# Shaping a minibinder around a tryptophan in a bacterial amidase

A tryptophan offers the largest ring system of any amino acid side chain, and one sits among the loops of this binding site. The target is a type VI secretion system amidase effector protein 4 from Weeksellaceae, and the binder is a helical miniprotein of 71 residues. Every structure here, and every gain, loss or tie, is a computed estimate rather than a measurement.

Target sequence: MNPSLYYNLWKFHPGKRVFPCNVSVHKNQCAIRMGIALHESKVDLKTFHGAVCWENHSDGFKHILRAQELAYWIDKHPSIFGNKKVFTRKKFPKLHHSDFWKMKGIIFIQNGWGPTDHIDIWNGSEMKGGETNYIDRNFDAIWFWELI

Starting binder: NEEEARRIAKIGDLLQAIGDLLREGSPEAEKLYQILKRFKAKYQKNSSADYKILVKMAQNIIDFYEKKRAQ

Folding the sequences together gives this model.
């Protein structure tokens, strides 16, 4: 359990109104924002080998582009994040955001409506970089890393 | 307009994919590099803000690959 990691991730996540990369090229920036939160929280991302942005940024950090790749990377680091809980829509057809009440951690929504994937930090009632009702939509799975 | 925005996003996706393949060491690396150089040459003087972003992206990938080749 690493409560300082959770609070740092929440603190450093830019929020849904900040677009760290150019929106003409990157319409969905949820992974960009989560990558920034991880980087600013001093999580070592050296072993991340997925897609990163090719834009120049003043922070020098190459932003992580794809939520699925970041979710797989987090899943491979249980010493940092613990083990995920998995909620498939098939097994939990009535899953609702209230089922995550008071849980705090990283949420990944696989194959959601509109943009196919979403990754975010969850405070028990809302996402910092998205909308609570993403959980209420159709998806294949939710992966949740409870950090507190 | 939406059609132009979709075209810009598609080009961004293609440039991203090329950059990723060059980072991974694709066997097609030299061919992909020449595609980037032609793209830059074609759009280097385009005054559109969106194309300036795409040309800059292509240049960053070119710079990465040229540095990698030299090592």
């Amino acid at each position: 359990m690493n409560p300082s990691l959770y609070y740092n991730l929440w603190k450093f996540h830019p929020g849904k109104r900040v677009f760290p990369c150019n929106v003409s090229v990157h319409k969905n920036q949820c992974a960009i924002r989560m990558g920034i939160a991880l980087h600013e929280s001093k999580v070592d991302l050296k072993t991340f080998h997925g897609a990163v942005c090719w834009e120049n940024h003043s922070d020098g950090f190459k932003h992580i582009l794809r939520a699925q790749e970041l979710a797989y990377w987090i899943d491979k680091h249980p010493s940092i994040f613990g083990n995920k809980k998995v909620f498939t829509r098939k097994k939990f057809p009535k899953l609702h955001h209230s089922d995550f009440w008071k849980m705090k951690g990283i949420i990944f929504i696989q194959n959601g409506w509109g943009p196919t994937d979403h990754i975010d930090i969850w405070n028990g009632s809302e996402m910092k970089g998205g909308e609570t009702n993403y959980i209420d939509r159709n998806f294949d799975a939710i992966w949740f890393w409870e950090l507190i | 307009n939406e059609e132009e925005a979709r075209r810009i996003a598609k080009i961004g996706d293609l440039l991203q994919a090329i950059g990723d393949l060059l980072r991974e060491g694709s066997p097609e690396a030299e061919k992909l590099y020449q595609i980037l150089k032609r793209f830059k040459a074609k759009y280097q003087k385009n005054s559109s803000a969106d194309y300036k972003i795409l040309v800059k992206m292509a240049q960053n990938i070119i710079d990465f690959y040229e540095k990698k080749r030299a090592q």

The tryptophan is the target's Trp54. At the start, the binder's Arg23 on helix 1 and Met57, Ile61 and Phe64 on helix 3 all lie against it. Elsewhere, binder Ile8 and Ile53 rest on target Ser24 and Asn22, and binder Asp20 forms a salt bridge with target Arg66. Each variant below carries one mutation in the binder and is compared with the incumbent, the best design so far.

## Asparagine 60 to alanine

Is this variant predicted to improve on the incumbent?

Prediction: No, the two are roughly equal. On helix 3, Asn60 hydrogen bonds to the target's Asn56 and Trp54 backbone, while alanine only grazes Trp54. Those bonds may earn little more than the cost of stripping water from the amide. The starting design stays.

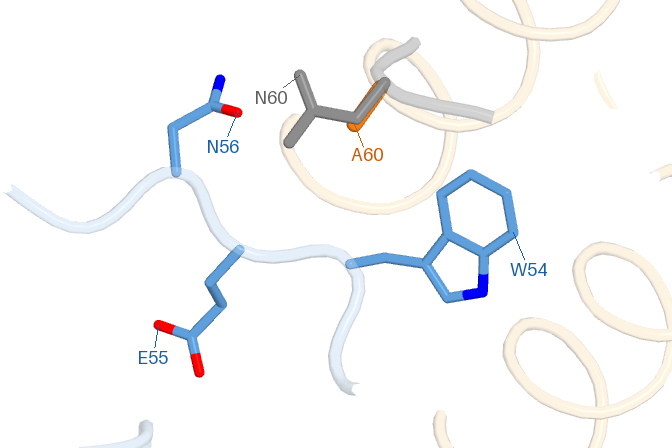
Asparagine 60 to alanine, with the old side chain gray, the new one orange, and target Trp54, Glu55 and Asn56 blue. Here and below, any dashes link polar atoms that lie close in one sampled model; only those that persist from model to model count as bonds in the text.

## Glutamine 16 to valine

Does this mutation make the modelled binder less effective?

Prediction: No, more effective. On helix 1, Gln16 hydrogen bonds to the target's Val52 backbone and touches Leu65. Valine gives up the bond and nestles against Ala51 and Leu65, a nonpolar patch that plausibly suits it better. The binder's Arg23 also gains a hydrogen bond to the target's Gly50 backbone, and its Leu54 and Met57 reach target Val25. This variant becomes the incumbent.

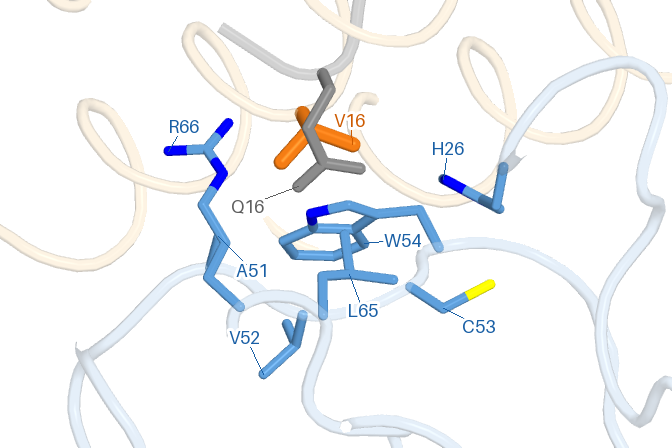
Glutamine 16 to valine, near target Ala51, Val52 and Leu65.

## Valine 16 to glycine

Suppose glycine takes this position. Is binding predicted to drop?

Prediction: Yes, sharply. Valine covers the target's Ala51 and Leu65, but with glycine the model cannot place the binder reliably. Glycine has no side chain to fill that space and tends to loosen helices, and either could contribute. Val16 stays.

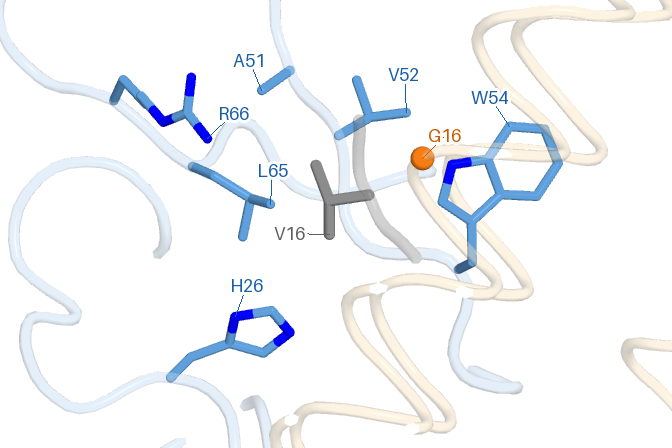
Valine 16 to glycine, laid onto the incumbent's pose near target Ala51 and Leu65.

## Phenylalanine 64 to isoleucine

Is this mutation predicted to be favourable or unfavourable for binding?

Prediction: Strongly unfavourable. Phe64, on helix 3, lies against the target's Trp54, and the isoleucine variant yields no trustworthy arrangement. Both residues are hydrophobic, so the likely difference is shape: a short branched chain cannot offer the broad face of a ring.

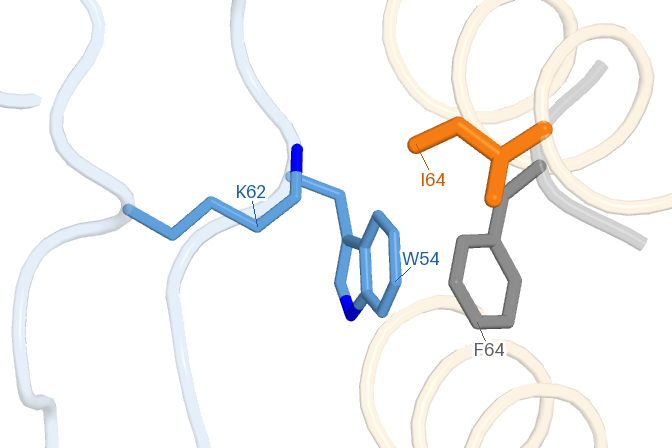
Phenylalanine 64 to isoleucine, with target Trp54 and Lys62.

## Phenylalanine 64 to tyrosine

Is tyrosine expected to harm binding?

Prediction: No, it is likely neutral. Tyrosine meets the target's Trp54 as phenylalanine does, and its hydroxyl adds no evident bond. Alongside the isoleucine result, this suggests that the aromatic ring is what counts. The incumbent keeps Phe64.

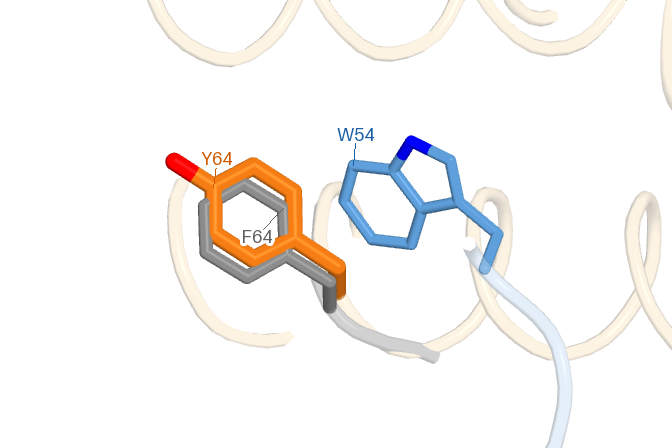
Phenylalanine 64 to tyrosine, beside target Trp54.

## Aspartate 20 to asparagine

How does this variant compare with the incumbent in predicted affinity?

Prediction: It outperforms the incumbent. Asp20, on helix 1, no longer makes its original salt bridge and only skims the target's Gly50, Ala51, Val52 and Trp54. Asparagine sits just as lightly, but may be easier to accommodate than an unpaired charge. Nearby, the binder's Arg23 leaves Trp54 and gains a hydrogen bond to the target's His49 backbone, while binder Glu24 settles against His49. Asn20 is carried forward.

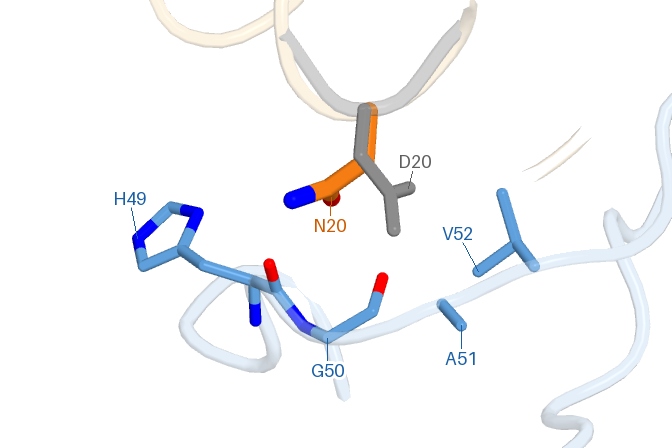
Aspartate 20 to asparagine, beside target His49, Gly50, Ala51 and Val52.

## Asparagine 60 to glutamine

Does the model rate this variant an improvement on the incumbent?

Prediction: No, it is a large step backward. Glutamine still touches the target's Trp54 and Asn56 but loses asparagine's hydrogen bonds to them. Alanine lost those too without penalty, albeit in the starting design, so the extra length is the likelier problem.

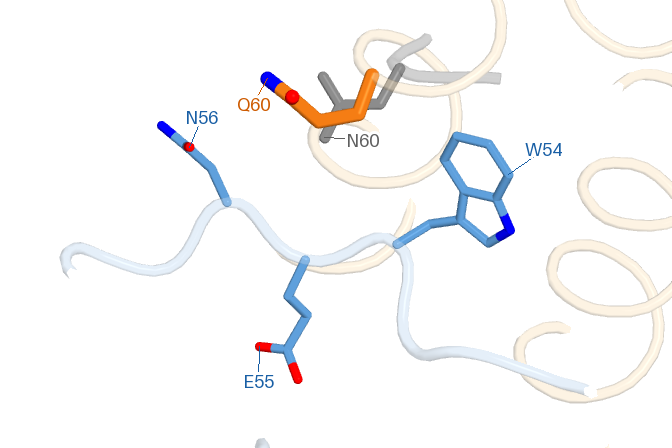
Asparagine 60 to glutamine, with target Trp54, Glu55 and Asn56.

## Valine 16 to asparagine

Does this mutation leave the binder less effective in the model?

Prediction: Yes, far less effective. Asparagine keeps valine's contact with the target's Leu65, drops Ala51, and meets Trp54, hydrogen bonding to its backbone. Meanwhile, the binder's Leu54 and Met57 lose target Val25, and Met57 loses Trp54. The new polar bond seems a poor trade for so much nonpolar contact.

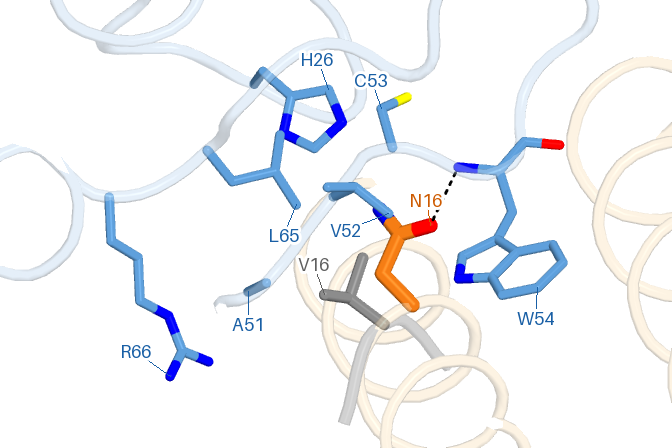
Valine 16 to asparagine, near target Ala51, Trp54 and Leu65.

## Aspartate 50 to glutamine

With glutamine here, is binding predicted to fall?

Prediction: No, it stays level. Asp50, on helix 3, hydrogen bonds to the target's Ser24, which glutamine merely brushes. The bond appears dispensable, perhaps because water can satisfy both partners. The incumbent keeps Asp50.

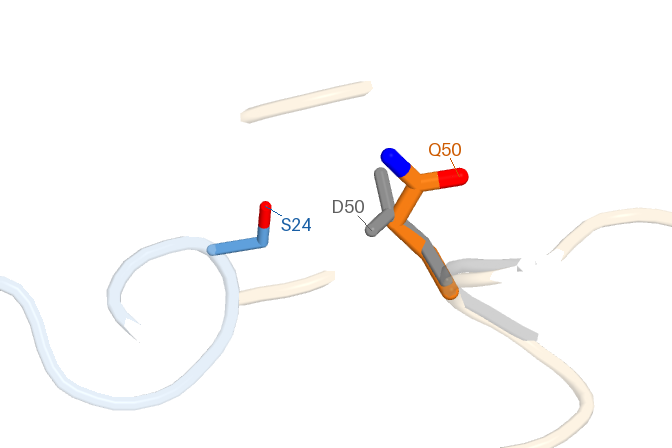
Aspartate 50 to glutamine, beside target Ser24.

## Leucine 54 to isoleucine

Does the model find this swap favourable or unfavourable for binding?

Prediction: Unfavourable. The binder's Leu54, on helix 3, rests against the target's Val25, while isoleucine hardly reaches it. The two are isomers, but isoleucine branches closer to the backbone, which probably leaves less bulk where Val25 sits.

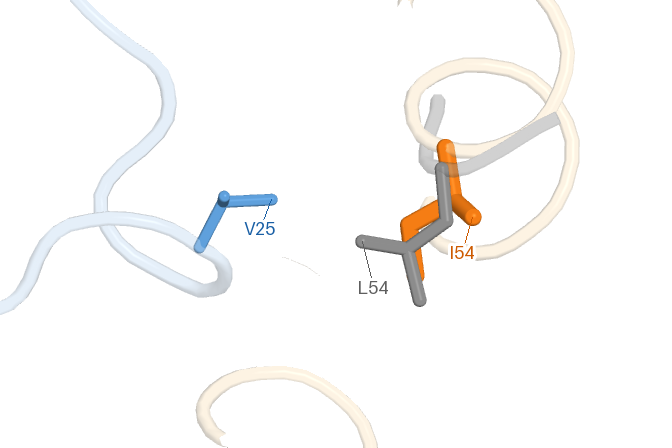
Leucine 54 to isoleucine, beside target Val25.

## Asparagine 60 to arginine

Is arginine predicted to be harmful to binding?

Prediction: Yes, very harmful. Asparagine's hydrogen bonds to the target's Trp54 and Asn56 give way to simple contact with Glu55 and Asn56, and no salt bridge forms. The binder's Asn20 picks up target Ala51, without rescuing the variant. Again, a longer side chain seems to fit badly.

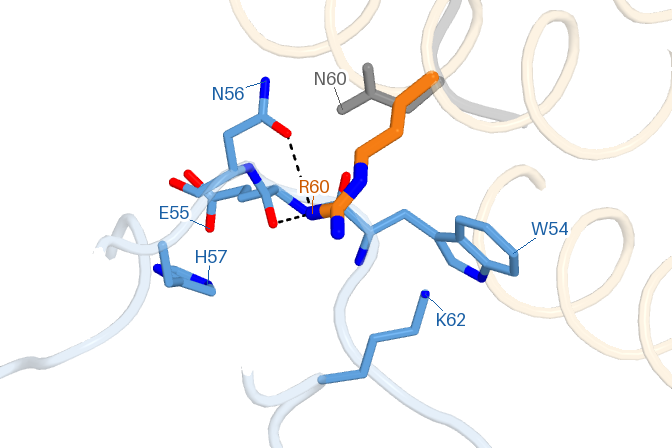
Asparagine 60 to arginine, near target Trp54, Glu55 and Asn56.

## Asparagine 60 to glutamate

Where does this variant's predicted affinity stand relative to the incumbent's?

Prediction: It falls far short. Glutamate keeps a hydrogen bond to the target's Asn56 but loses the one to the Trp54 backbone. Binder Asn20 now bonds to Trp54, while binder Leu54 slips off target Val25. With positive, negative and neutral replacements all faring badly, length explains more than charge does.

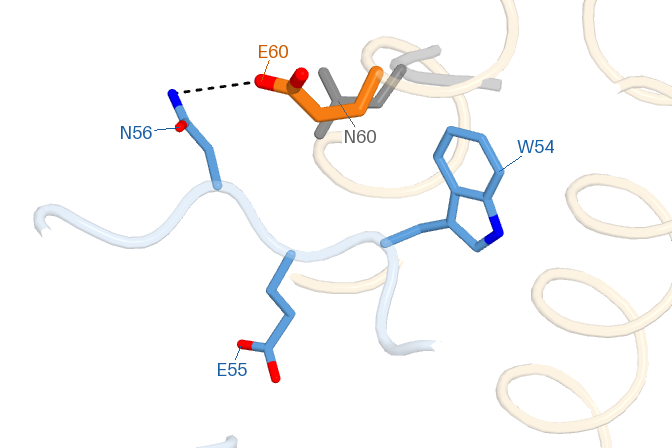
Asparagine 60 to glutamate, with target Trp54, Glu55 and Asn56.

## Asparagine 60 to tyrosine

Is this variant expected to beat the incumbent?

Prediction: No, it is a major setback. Tyrosine trades asparagine's hydrogen bonds for contact across the target's Trp54, Glu55, Asn56 and Lys62. The binder's Asn20 and Arg23 engage Trp54, but its Val16 loses target Ala51 and its Leu54 loses target Val25. The bulky ring may push the binder out of its seat. Asn60 stays.

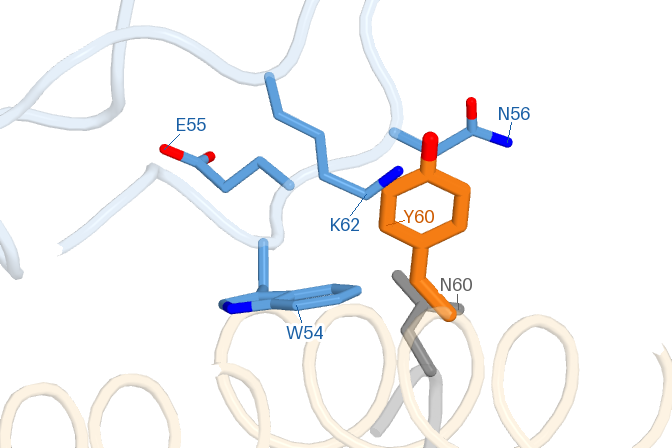
Asparagine 60 to tyrosine, near target Trp54, Glu55, Asn56 and Lys62.

## Lysine 56 to glutamate

Does reversing this charge make the binder less effective in the model?

Prediction: No, more effective. The binder's Lys56, on helix 3, scarcely meets the target's Asn56. Glutamate lies against that residue and hydrogen bonds to both its backbone and its side chain. A carboxylate can accept bonds from amide NH groups, as lysine cannot, which probably explains the gain. This variant becomes the incumbent.

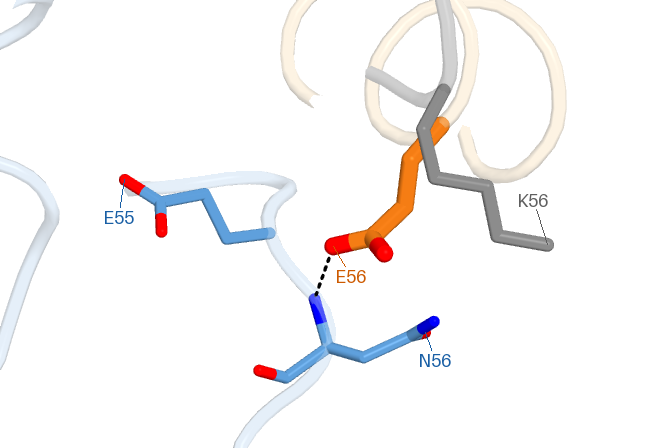
Lysine 56 to glutamate, beside target Glu55 and Asn56.

## Methionine 57 to glutamine

If glutamine is introduced, is binding predicted to drop?

Prediction: Yes, steeply. From helix 3, Met57 spans the target's Val25, Trp54 and Glu55. Glutamine keeps Trp54 and Glu55 but loses Val25. Although similar in length, it ends in a polar amide, which is probably ill suited to lying between a valine and a tryptophan.

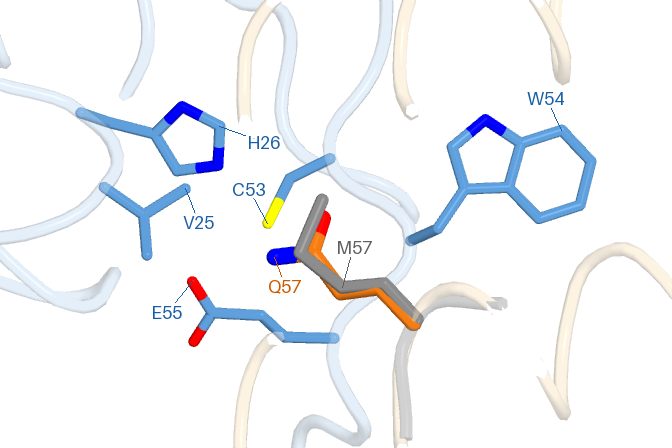
Methionine 57 to glutamine, with target Val25, Trp54 and Glu55.

## Glutamate 24 to aspartate

Is this shortening predicted to favour or disfavour binding?

Prediction: It is strongly unfavourable. In the current incumbent, Glu24 on helix 1 only grazes the target's His49, and aspartate does the same. Binder Asn20 and Arg23 even gain contact with target Ala51 and His49, respectively. The contacts do not explain the loss, though aspartate is generally a poorer helix former.

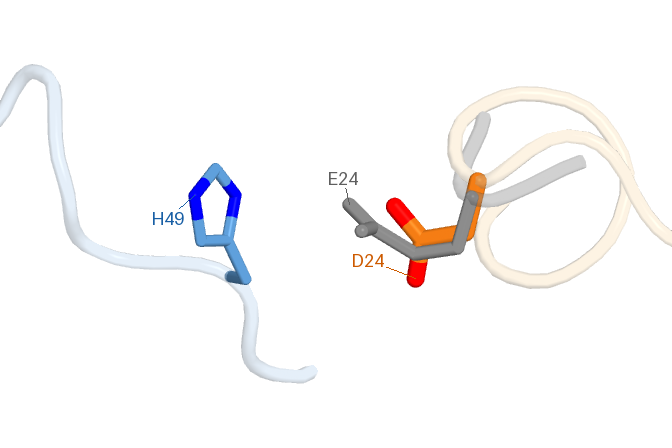
Glutamate 24 to aspartate, beside target His49.

## Alanine 9 to serine

Is the added hydroxyl expected to hurt binding?

Prediction: No, it is likely neutral. Ala9, on helix 1, lightly touches the target's Ser24, Val25 and Lys27, and serine skims just Ser24 and Val25. Such a loose contact seems to tolerate either small residue. The incumbent keeps Ala9.

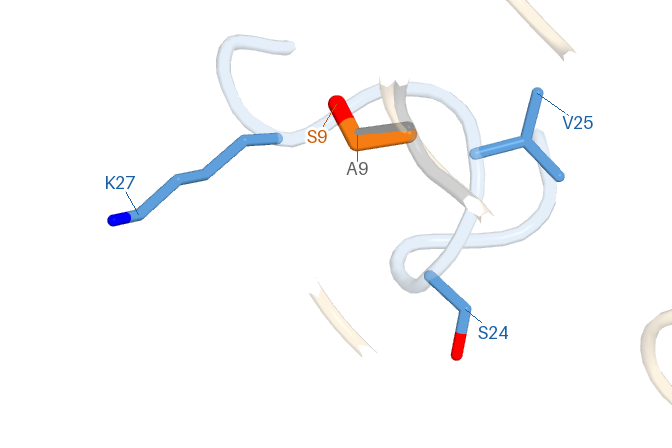
Alanine 9 to serine, near target Ser24, Val25 and Lys27.

## Glycine 19 to isoleucine

How does this variant measure up to the incumbent in predicted affinity?

Prediction: It falls far below it. Gly19, on helix 1, just brushes the target's Trp54, and with isoleucine the model finds no convincing placement for the binder. Glycine may be valuable for the room it leaves the tryptophan, which a branched side chain would crowd. Gly19 stays.

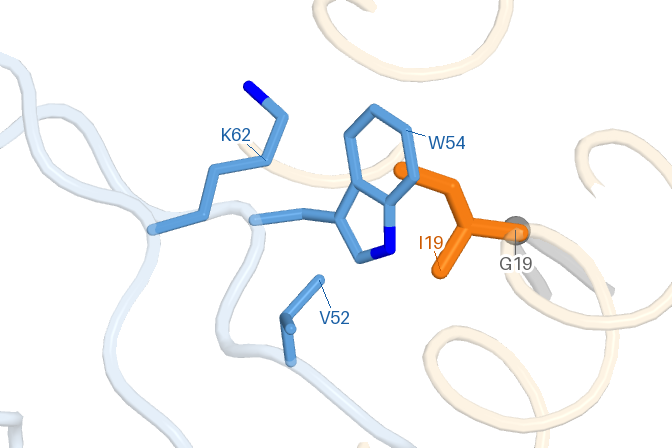
Glycine 19 to isoleucine, laid onto the incumbent's pose near target Val52, Trp54 and Lys62.

## What this target wants from a binder

The best design carries glutamine 16 to valine, aspartate 20 to asparagine and lysine 56 to glutamate. It is predicted to bind far better than the starting design, with a confidently modelled interface.

Final binder: NEEEARRIAKIGDLLVAIGNLLREGSPEAEKLYQILKRFKAKYQKNSSADYKILVEMAQNIIDFYEKKRAQ

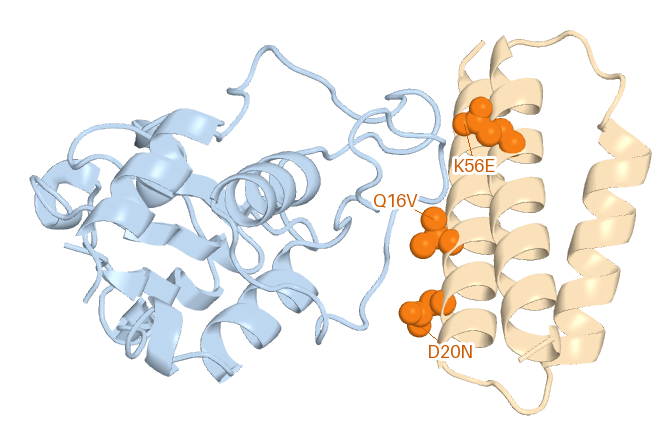
The whole final complex, with the target pale blue, the binder pale orange and the side chains that differ from the start as orange spheres.

The predictions favor a nonpolar core around the target's Trp54 and Val25. On the binder, that means an aromatic ring at 64, methionine at 57 and leucine at 54, with the untested Ile61 alongside. Position 16 does best with compact, nonpolar valine against the target's Ala51 and Leu65.

Around that core, they favor polar groups that meet the target's loop backbone. Binder Glu56 and Asn60 bond to the stretch from target Trp54 to Asn56, and binder Arg23, also untested, bonds to target His49 and Gly50. Neutral asparagine is preferred to aspartate at binder position 20, and glutamate to aspartate at 24, while 9 and 50 tolerate the swaps tried.

The changes to avoid, by these predictions, are anything longer than asparagine at binder position 60, bulk at 19, glycine or a polar amide at 16, glutamine at 57, and isoleucine at 54 or 64.